Side-chain swaps in a minibinder against a Flavobacterium YceI-like protein

The starting design is a 90-residue helical minibinder, modelled against strands and loops of the lipid/polyisoprenoid-binding YceI-like domain-containing protein from Flavobacterium.

Target sequence: MGKKVVIALTVQANSLYTMNNPSPADINAKCSLSDDNSGRSANGTLEDFKSNVYINQDVKWIGLTTDAGFSVSIDSIVYEPNFSDVNFFDSSTIKGTGGRSGNSTAKVKDDSNLLKKIDKYSIYFSIYANANNFKSFQIDPKLAANP

Starting design: KSRDEKIKEAVKLLKERFPQFSREDVEDILINLYLLVEEAQKKGVPVSKLDRLLLERAAVIAPGHSEEDLEEILEEVKEIAKKILAEENQ

Here is the predicted structure of the unmutated complex.
Amino acid sequence: MGKKVVIALTVQANSLYTMNNPSPADINAKCSLSDDNSGRSANGTLEDFKSNVYINQDVKWIGLTTDAGFSVSIDSIVYEPNFSDVNFFDSSTIKGTGGRSGNSTAKVKDDSNLLKKIDKYSIYFSIYANANNFKSFQIDPKLAANP
Amino acid sequence: KSRDEKIKEAVKLLKERFPQFSREDVEDILINLYLLVEEAQKKGVPVSKLDRLLLERAAVIAPGHSEEDLEEILEEVKEIAKKILAEENQ
Repeated sequence: MGKKVVIALTVQANSLYTMNNPSPADINAKCSLSDDNSGRSANGTLEDFKSNVYINQDVKWIGLTTDAGFSVSIDSIVYEPNFSDVNFFDSSTIKGTGGRSGNSTAKVKDDSNLLKKIDKYSIYFSIYANANNFKSFQIDPKLAANP
Repeated sequence: KSRDEKIKEAVKLLKERFPQFSREDVEDILINLYLLVEEAQKKGVPVSKLDRLLLERAAVIAPGHSEEDLEEILEEVKEIAKKILAEENQ
């Protein structure tokens, strides 16, 4: 019925890392979202990307890049009360595991009132060019809950 | 067959072939790789350029395994991911 869902943020790491003072639009243009559960963006934007997740099941966020030498860490997942119906998780901030390859995991609450609701959130991520050099960014996608 | 069903079947096969890896590690490796391969294909990045990235990622996912073991499972996982994605593009 339900399953764990993995959401991947894939970044054009070299391009974004070397950009001077990127705007939100610049950041969005260098990022893609996908998941293992047919998530999609209705309007083709990151802001509208919506992952279908399941009550009482884990959600895991990972950072990926196709640029050798770089890594993308997921630093935290932060609930955004503006434009959200409800927080699907027990905490407003889900911290990543840390390091250059950190990821974040949390369990969707076992609450049928989440069904058909939208959780708007921010992904805070970092691009590491090496162990000591990184830059941090954010994007704001969505979740929808399913039984 | 759905993507989820293909992944579940592939995890069972990979776990049988590579019993030294936990089921969770096999599943994580497969999911990470097919998502990365999917993005690479959309961007026109040859999958062959990903070998080092895939190895580094697998080592993070399944620490405590030799580089040789990781390379062996990655070759199988890479081919499975390409097959799943090719079938979805029909």

On binder helix 2, Ile31, Leu35 and Leu36 rest against target Val6, Ala8 and Leu64, respectively, while Glu39 reaches target Thr10 and Ser32. Helix 3 lies along target Gly63 to Ala68, and Asp4 on helix 1 forms a salt bridge with target Lys3. All structures and outcomes here come from computation, not from laboratory measurement. Each step alters the best design so far, initially the starting design.

Step 1. What does the charge reversal R52E do on binder helix 3? Prediction: Binding is essentially unchanged. Arg52 only grazes target Ala68 and Gly69, and glutamate makes no lasting contact, so little seems to depend on this side chain. Arg52 stays.

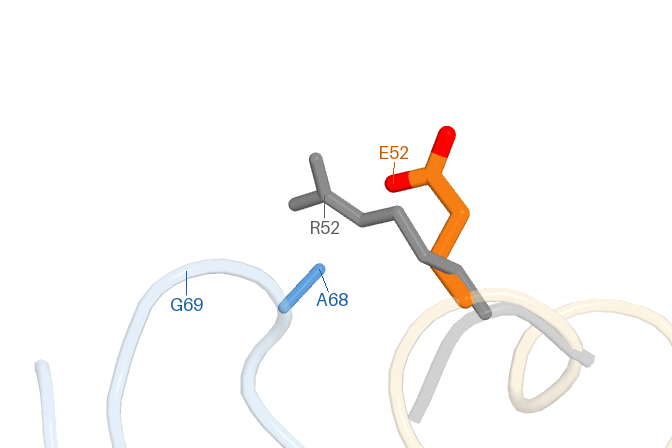
R52E beside target Ala68 and Gly69, with the old side chain in gray, the new one in orange and target residues in blue. Only one of the repeated predictions is pictured each time, with dashes for its possible hydrogen bonds; the discussion ignores those that don't recur across predictions.

Step 2. What follows from shortening an acidic side chain on helix 2 with E39D? Prediction: The calculation strongly disfavors it. Glu39 lies against target Thr10 and hydrogen-bonds to Ser32, whereas the aspartate variant cannot be placed reliably. A charge held closer to the helix may be harder to accommodate, but the uncertain structure leaves this open. The swap is dropped.

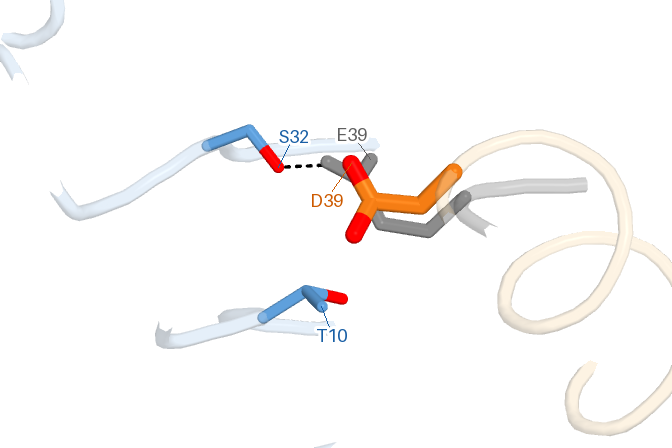
E39D with target Thr10 and Ser32.

Step 3. How does E38K, on the same helix, fare? Prediction: The variant is expected to bind more tightly and becomes the best design so far. Glu38 has no steady partner, while lysine brushes target Asp35 and may suit that acidic neighborhood better. Binder Arg3 also gains hydrogen bonds to the backbone of target Asp36 and Asn37, and binder Leu35 reaches target Val6.

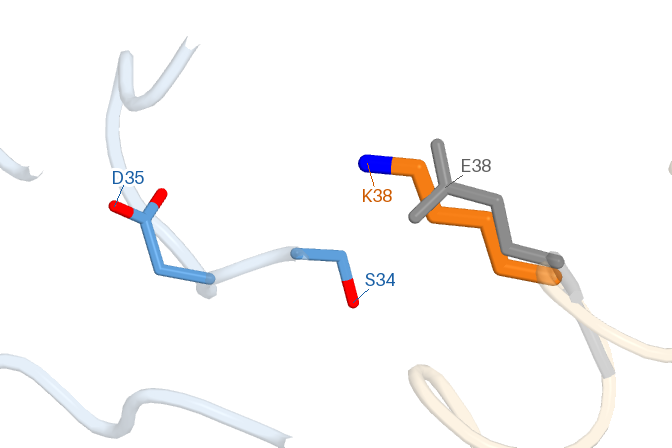
E38K with target Ser34 and Asp35.

Step 4. What happens with R3T on helix 1? Prediction: Computed binding holds about level. Threonine gives up the packing and backbone hydrogen bonds that Arg3 makes with target Asp36 and Asn37, while binder Leu35 picks up target Ser34. The arginine contacts may be worth little, or the new packing may offset their loss. Arg3 is retained.

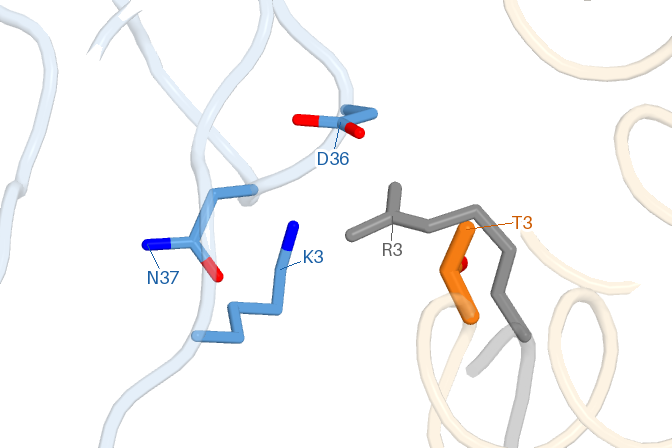
R3T with target Lys3, Asp36 and Asn37.

Step 5. What is the effect of R57V on helix 3? Prediction: Modelled binding is far weaker. Arg57 leans on target Leu64, and with valine no dependable arrangement of the complex emerges. A short, branched side chain may be unable to replace the reach and polar tip of arginine, which stays.

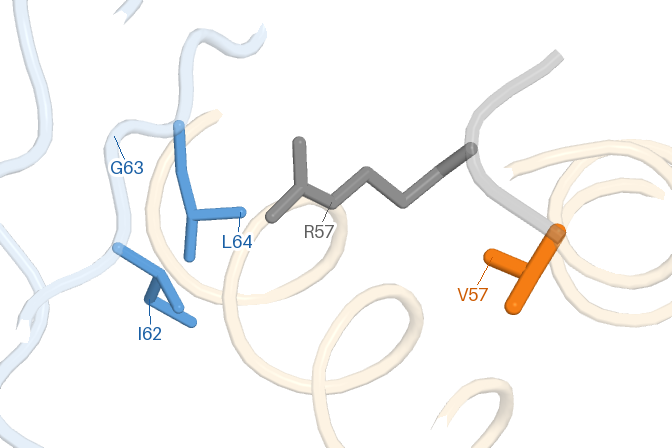
R57V, laid onto the earlier design's pose, with target Ile62, Gly63 and Leu64.

Step 6. How does the interface respond to an aromatic ring on helix 2, L35F? Prediction: The swap is disfavored. Phenylalanine keeps the leucine's contacts with target Val6, Ala8 and Asp35 and adds Asp36, Ile62 and Leu64. However, binder Asp4 loses its salt bridge, and hydrogen bonds from binder Arg3 to target Asn37 and from binder Glu39 to target Ser32 disappear. The ring may shift the binder at a cost that new contacts do not repay. Leu35 remains.

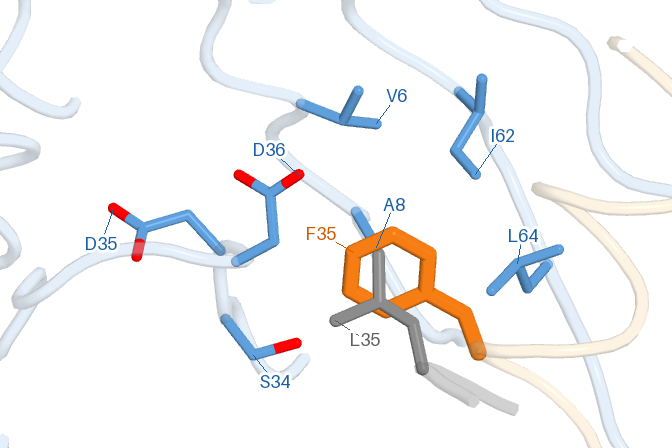
L35F among target Val6, Ala8, Asp35, Asp36, Ile62 and Leu64.

Step 7. What comes of removing a methyl group from helix 2 with A40G? Prediction: The calculation has no clear preference. Both residues merely skim target Thr66, which suggests a marginal position, although binder Arg57 loses touch with target Leu64. Ala40 is kept.

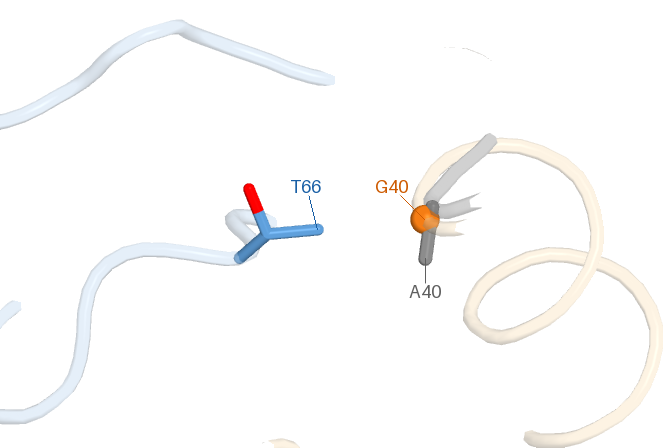
A40G with target Thr66.

Step 8. What does a polar side chain do in I31N, also on helix 2? Prediction: This variant is predicted to bind much more weakly and is set aside. Ile31 sits against target Val6 and Asp36. The asparagine variant has no trustworthy pose, but an amide is plausibly a poor partner for the nonpolar valine.

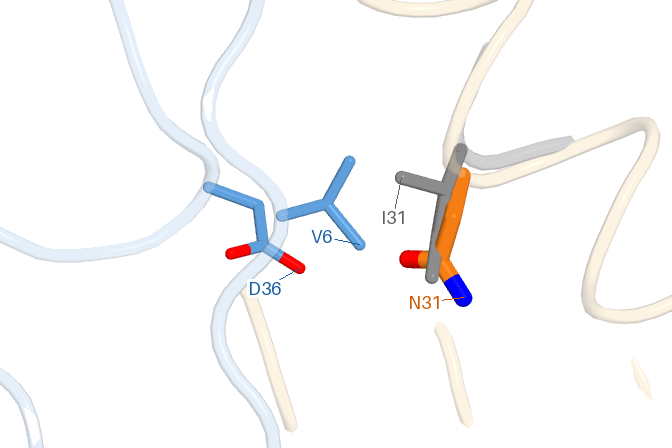
I31N, laid onto the earlier design's pose, with target Val6 and Asp36.

Step 9. What about a small nonpolar residue there, I31A? Prediction: It too is strongly disfavored. Alanine still meets target Val6 but not Asp36, and binder Leu53 and Arg57 lose target Asp67 and Leu64, respectively. Together with step 8, this suggests that the position needs both bulk and hydrophobic character. Ile31 stays.

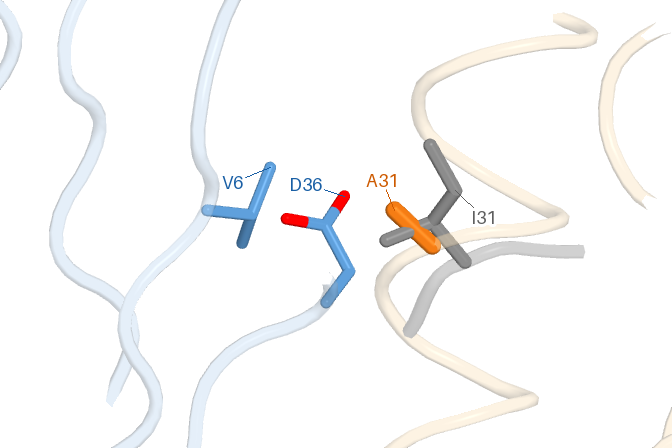
I31A with target Val6 and Asp36.

Step 10. What results from removing a side chain altogether with E39G? Prediction: Computed binding is far tighter, making E38K+E39G the best design so far. The glutamate's contact with target Thr10 goes, and glycine hydrogen-bonds to target Ser32 through its own backbone. Binder Tyr34 and Leu35 now meet target Asp36, and binder Lys38 meets Ser34, though binder Val60 leaves target Ser101. Glycine probably lets helix 2 settle closer to the target strand.

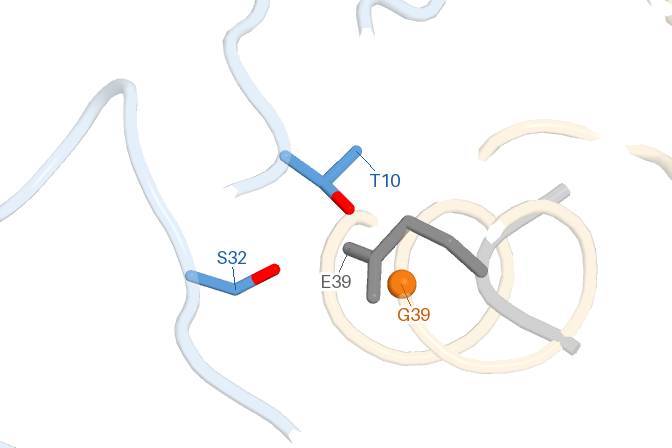
E39G with target Thr10 and Ser32.

Step 11. How does K38Y, trading a charge for a ring, compare? Prediction: Weaker binding is expected. Both side chains touch target Ser34, but tyrosine lacks the lysine's hydrogen bond to the backbone of target Asp35. Binder Arg3 bonds there instead, leaving the backbone of Asp36 and Asn37. The lysine's flexible amine seems a better fit, and it is retained.

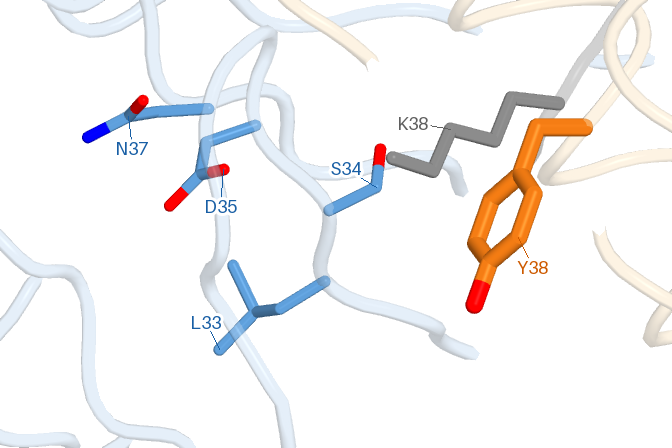
K38Y with target Leu33, Ser34, Asp35 and Asn37.

Step 12. What does R57L do on helix 3? Prediction: The calculation disfavors it by a wide margin. Leucine touches target Leu64 as arginine does, and binder Arg52 loses target Ala68, which hardly explains so large an effect. With valine also disfavored, the length or charge of Arg57 may matter. The swap is not kept.

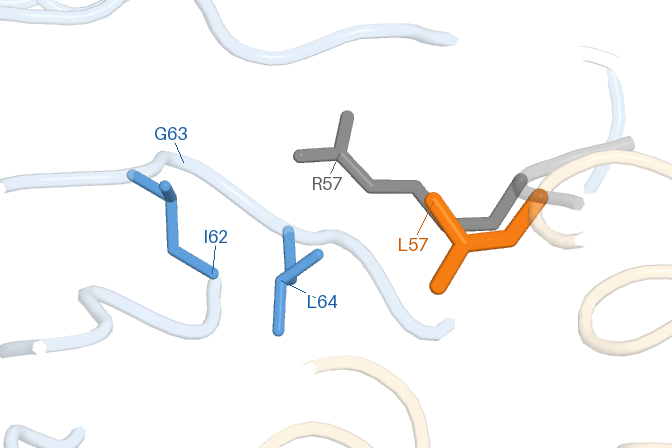
R57L with target Ile62, Gly63 and Leu64.

Step 13. What happens when G39A adds a methyl group to helix 2? Prediction: The variant is modelled to bind more weakly, so Gly39 stays. Alanine touches target Thr10 but loses the backbone hydrogen bond to Ser32. Binder Lys42 lets go of target Ser32 and Leu33, and binder Leu35 of target Asp36. Even a methyl group appears to hold the helix away from the strand.

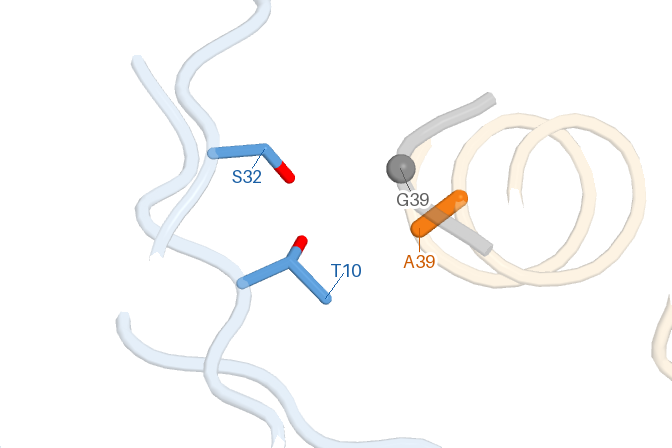
G39A with target Thr10 and Ser32.

Step 14. How does the slightly larger side chain of V47L fare on helix 3? Prediction: There is no appreciable difference. Neither residue makes steady contact with the target, which is probably why. Val47 remains.

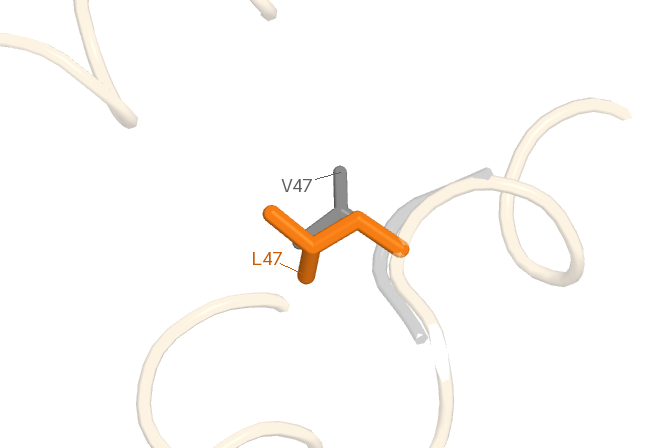
V47L, with no target residue near enough to be drawn.

Step 15. What follows from exchanging one positive side chain for another in K38R? Prediction: Arginine is disfavored. Like lysine, it touches target Ser34 and hydrogen-bonds to the backbone of Asp35, but binder Tyr34 and Leu35 both lose target Asp36. Charge alone seems insufficient, and the bulkier tip may disturb nearby packing. Lys38 is kept.

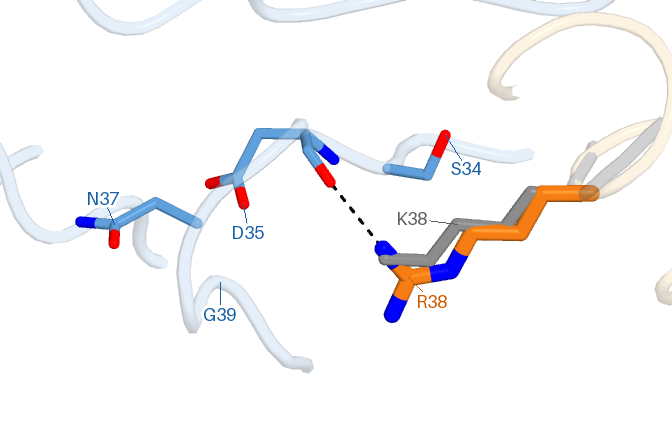
K38R with target Ser34, Asp35, Asn37 and Gly39.

Step 16. What is the effect of trimming a helix 3 side chain with L53A? Prediction: The calculation favors it, and it joins the best design so far. Leu53 spans target Thr65 to Ala68, whereas alanine touches only Thr66. Meanwhile binder Lys42 gains a hydrogen bond to target Ser34, and binder Lys43 and Leu50 meet target Ala29 and Thr66, respectively. Less bulk against this loop may let the rest of the binder seat better.

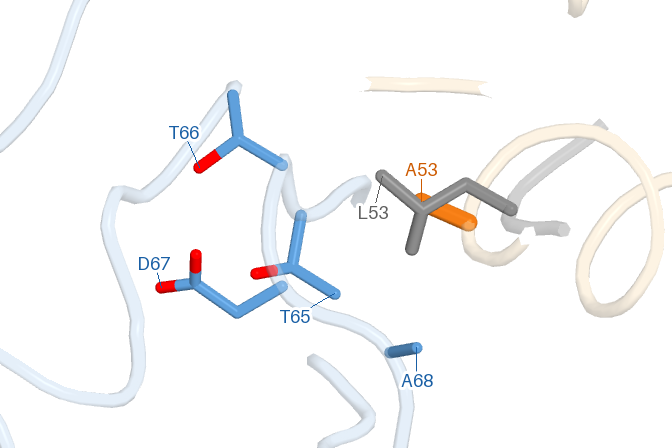
L53A with target Thr65, Thr66, Asp67 and Ala68.

Step 17. How does K43L, near the end of helix 2, turn out? Prediction: Modelled binding is much the same. Lys43 hydrogen-bonds to the backbone of target Asn28, Ala29 and Cys31. Leucine cannot, but it stays against target Gln12, Cys31 and Ser32 and adds Thr10 and Lys30. Packing may roughly make up for the lost bonds. Lys43 stays.

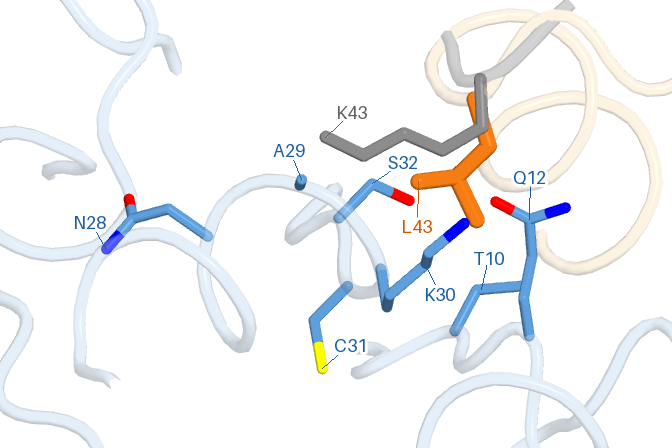
K43L with target Thr10, Gln12 and Asn28 through Ser32.

Step 18. What does a shorter acid do in E56D, on helix 3? Prediction: It is neither favored nor disfavored. Aspartate keeps the hydrogen bond to the backbone of target Gly69 and gives up the contact with Ala68, which apparently contributes little. Glu56 is retained.

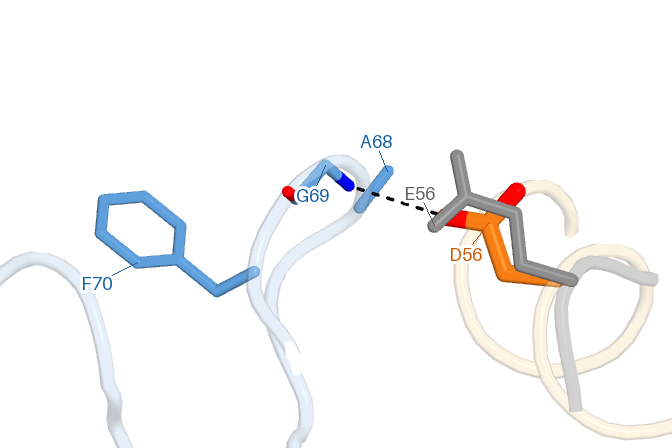
E56D with target Ala68, Gly69 and Phe70.

The best design overall carries E38K+E39G+L53A. It is predicted to bind far more tightly than the starting design, and its interface is modelled with confidence.

Final design: KSRDEKIKEAVKLLKERFPQFSREDVEDILINLYLLVKGAQKKGVPVSKLDRALLERAAVIAPGHSEEDLEEILEEVKEIAKKILAEENQ

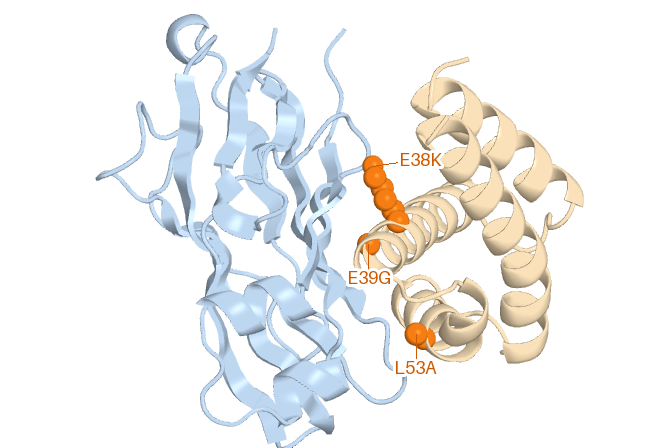
The whole final complex, with the target in pale blue, the binder in pale orange and the side chains that differ from the start as orange spheres.

Against this target, the predictions favor a helix lying close along target Cys31 to Asp36. On the binder, that means glycine at position 39, facing target Ser32, and lysine at 38, reaching the backbone of target Asp35. Isoleucine at 31 and leucine at 35 supply aliphatic bulk over target Val6 and Ala8. On helix 3, the preference is for arginine at 57 beside target Leu64 and a small side chain at 53 beside target Thr66.

The calculation argues against an acid or even a methyl group at binder position 39, a small or polar residue at 31, phenylalanine at 35, glutamate, tyrosine or arginine at 38, and valine or leucine at 57. Positions 3, 40, 43, 47, 52 and 56 each tolerate the swap tried there. Overall, the favored side chains seem to be those that let their neighbors fit, even when they touch less of the target themselves.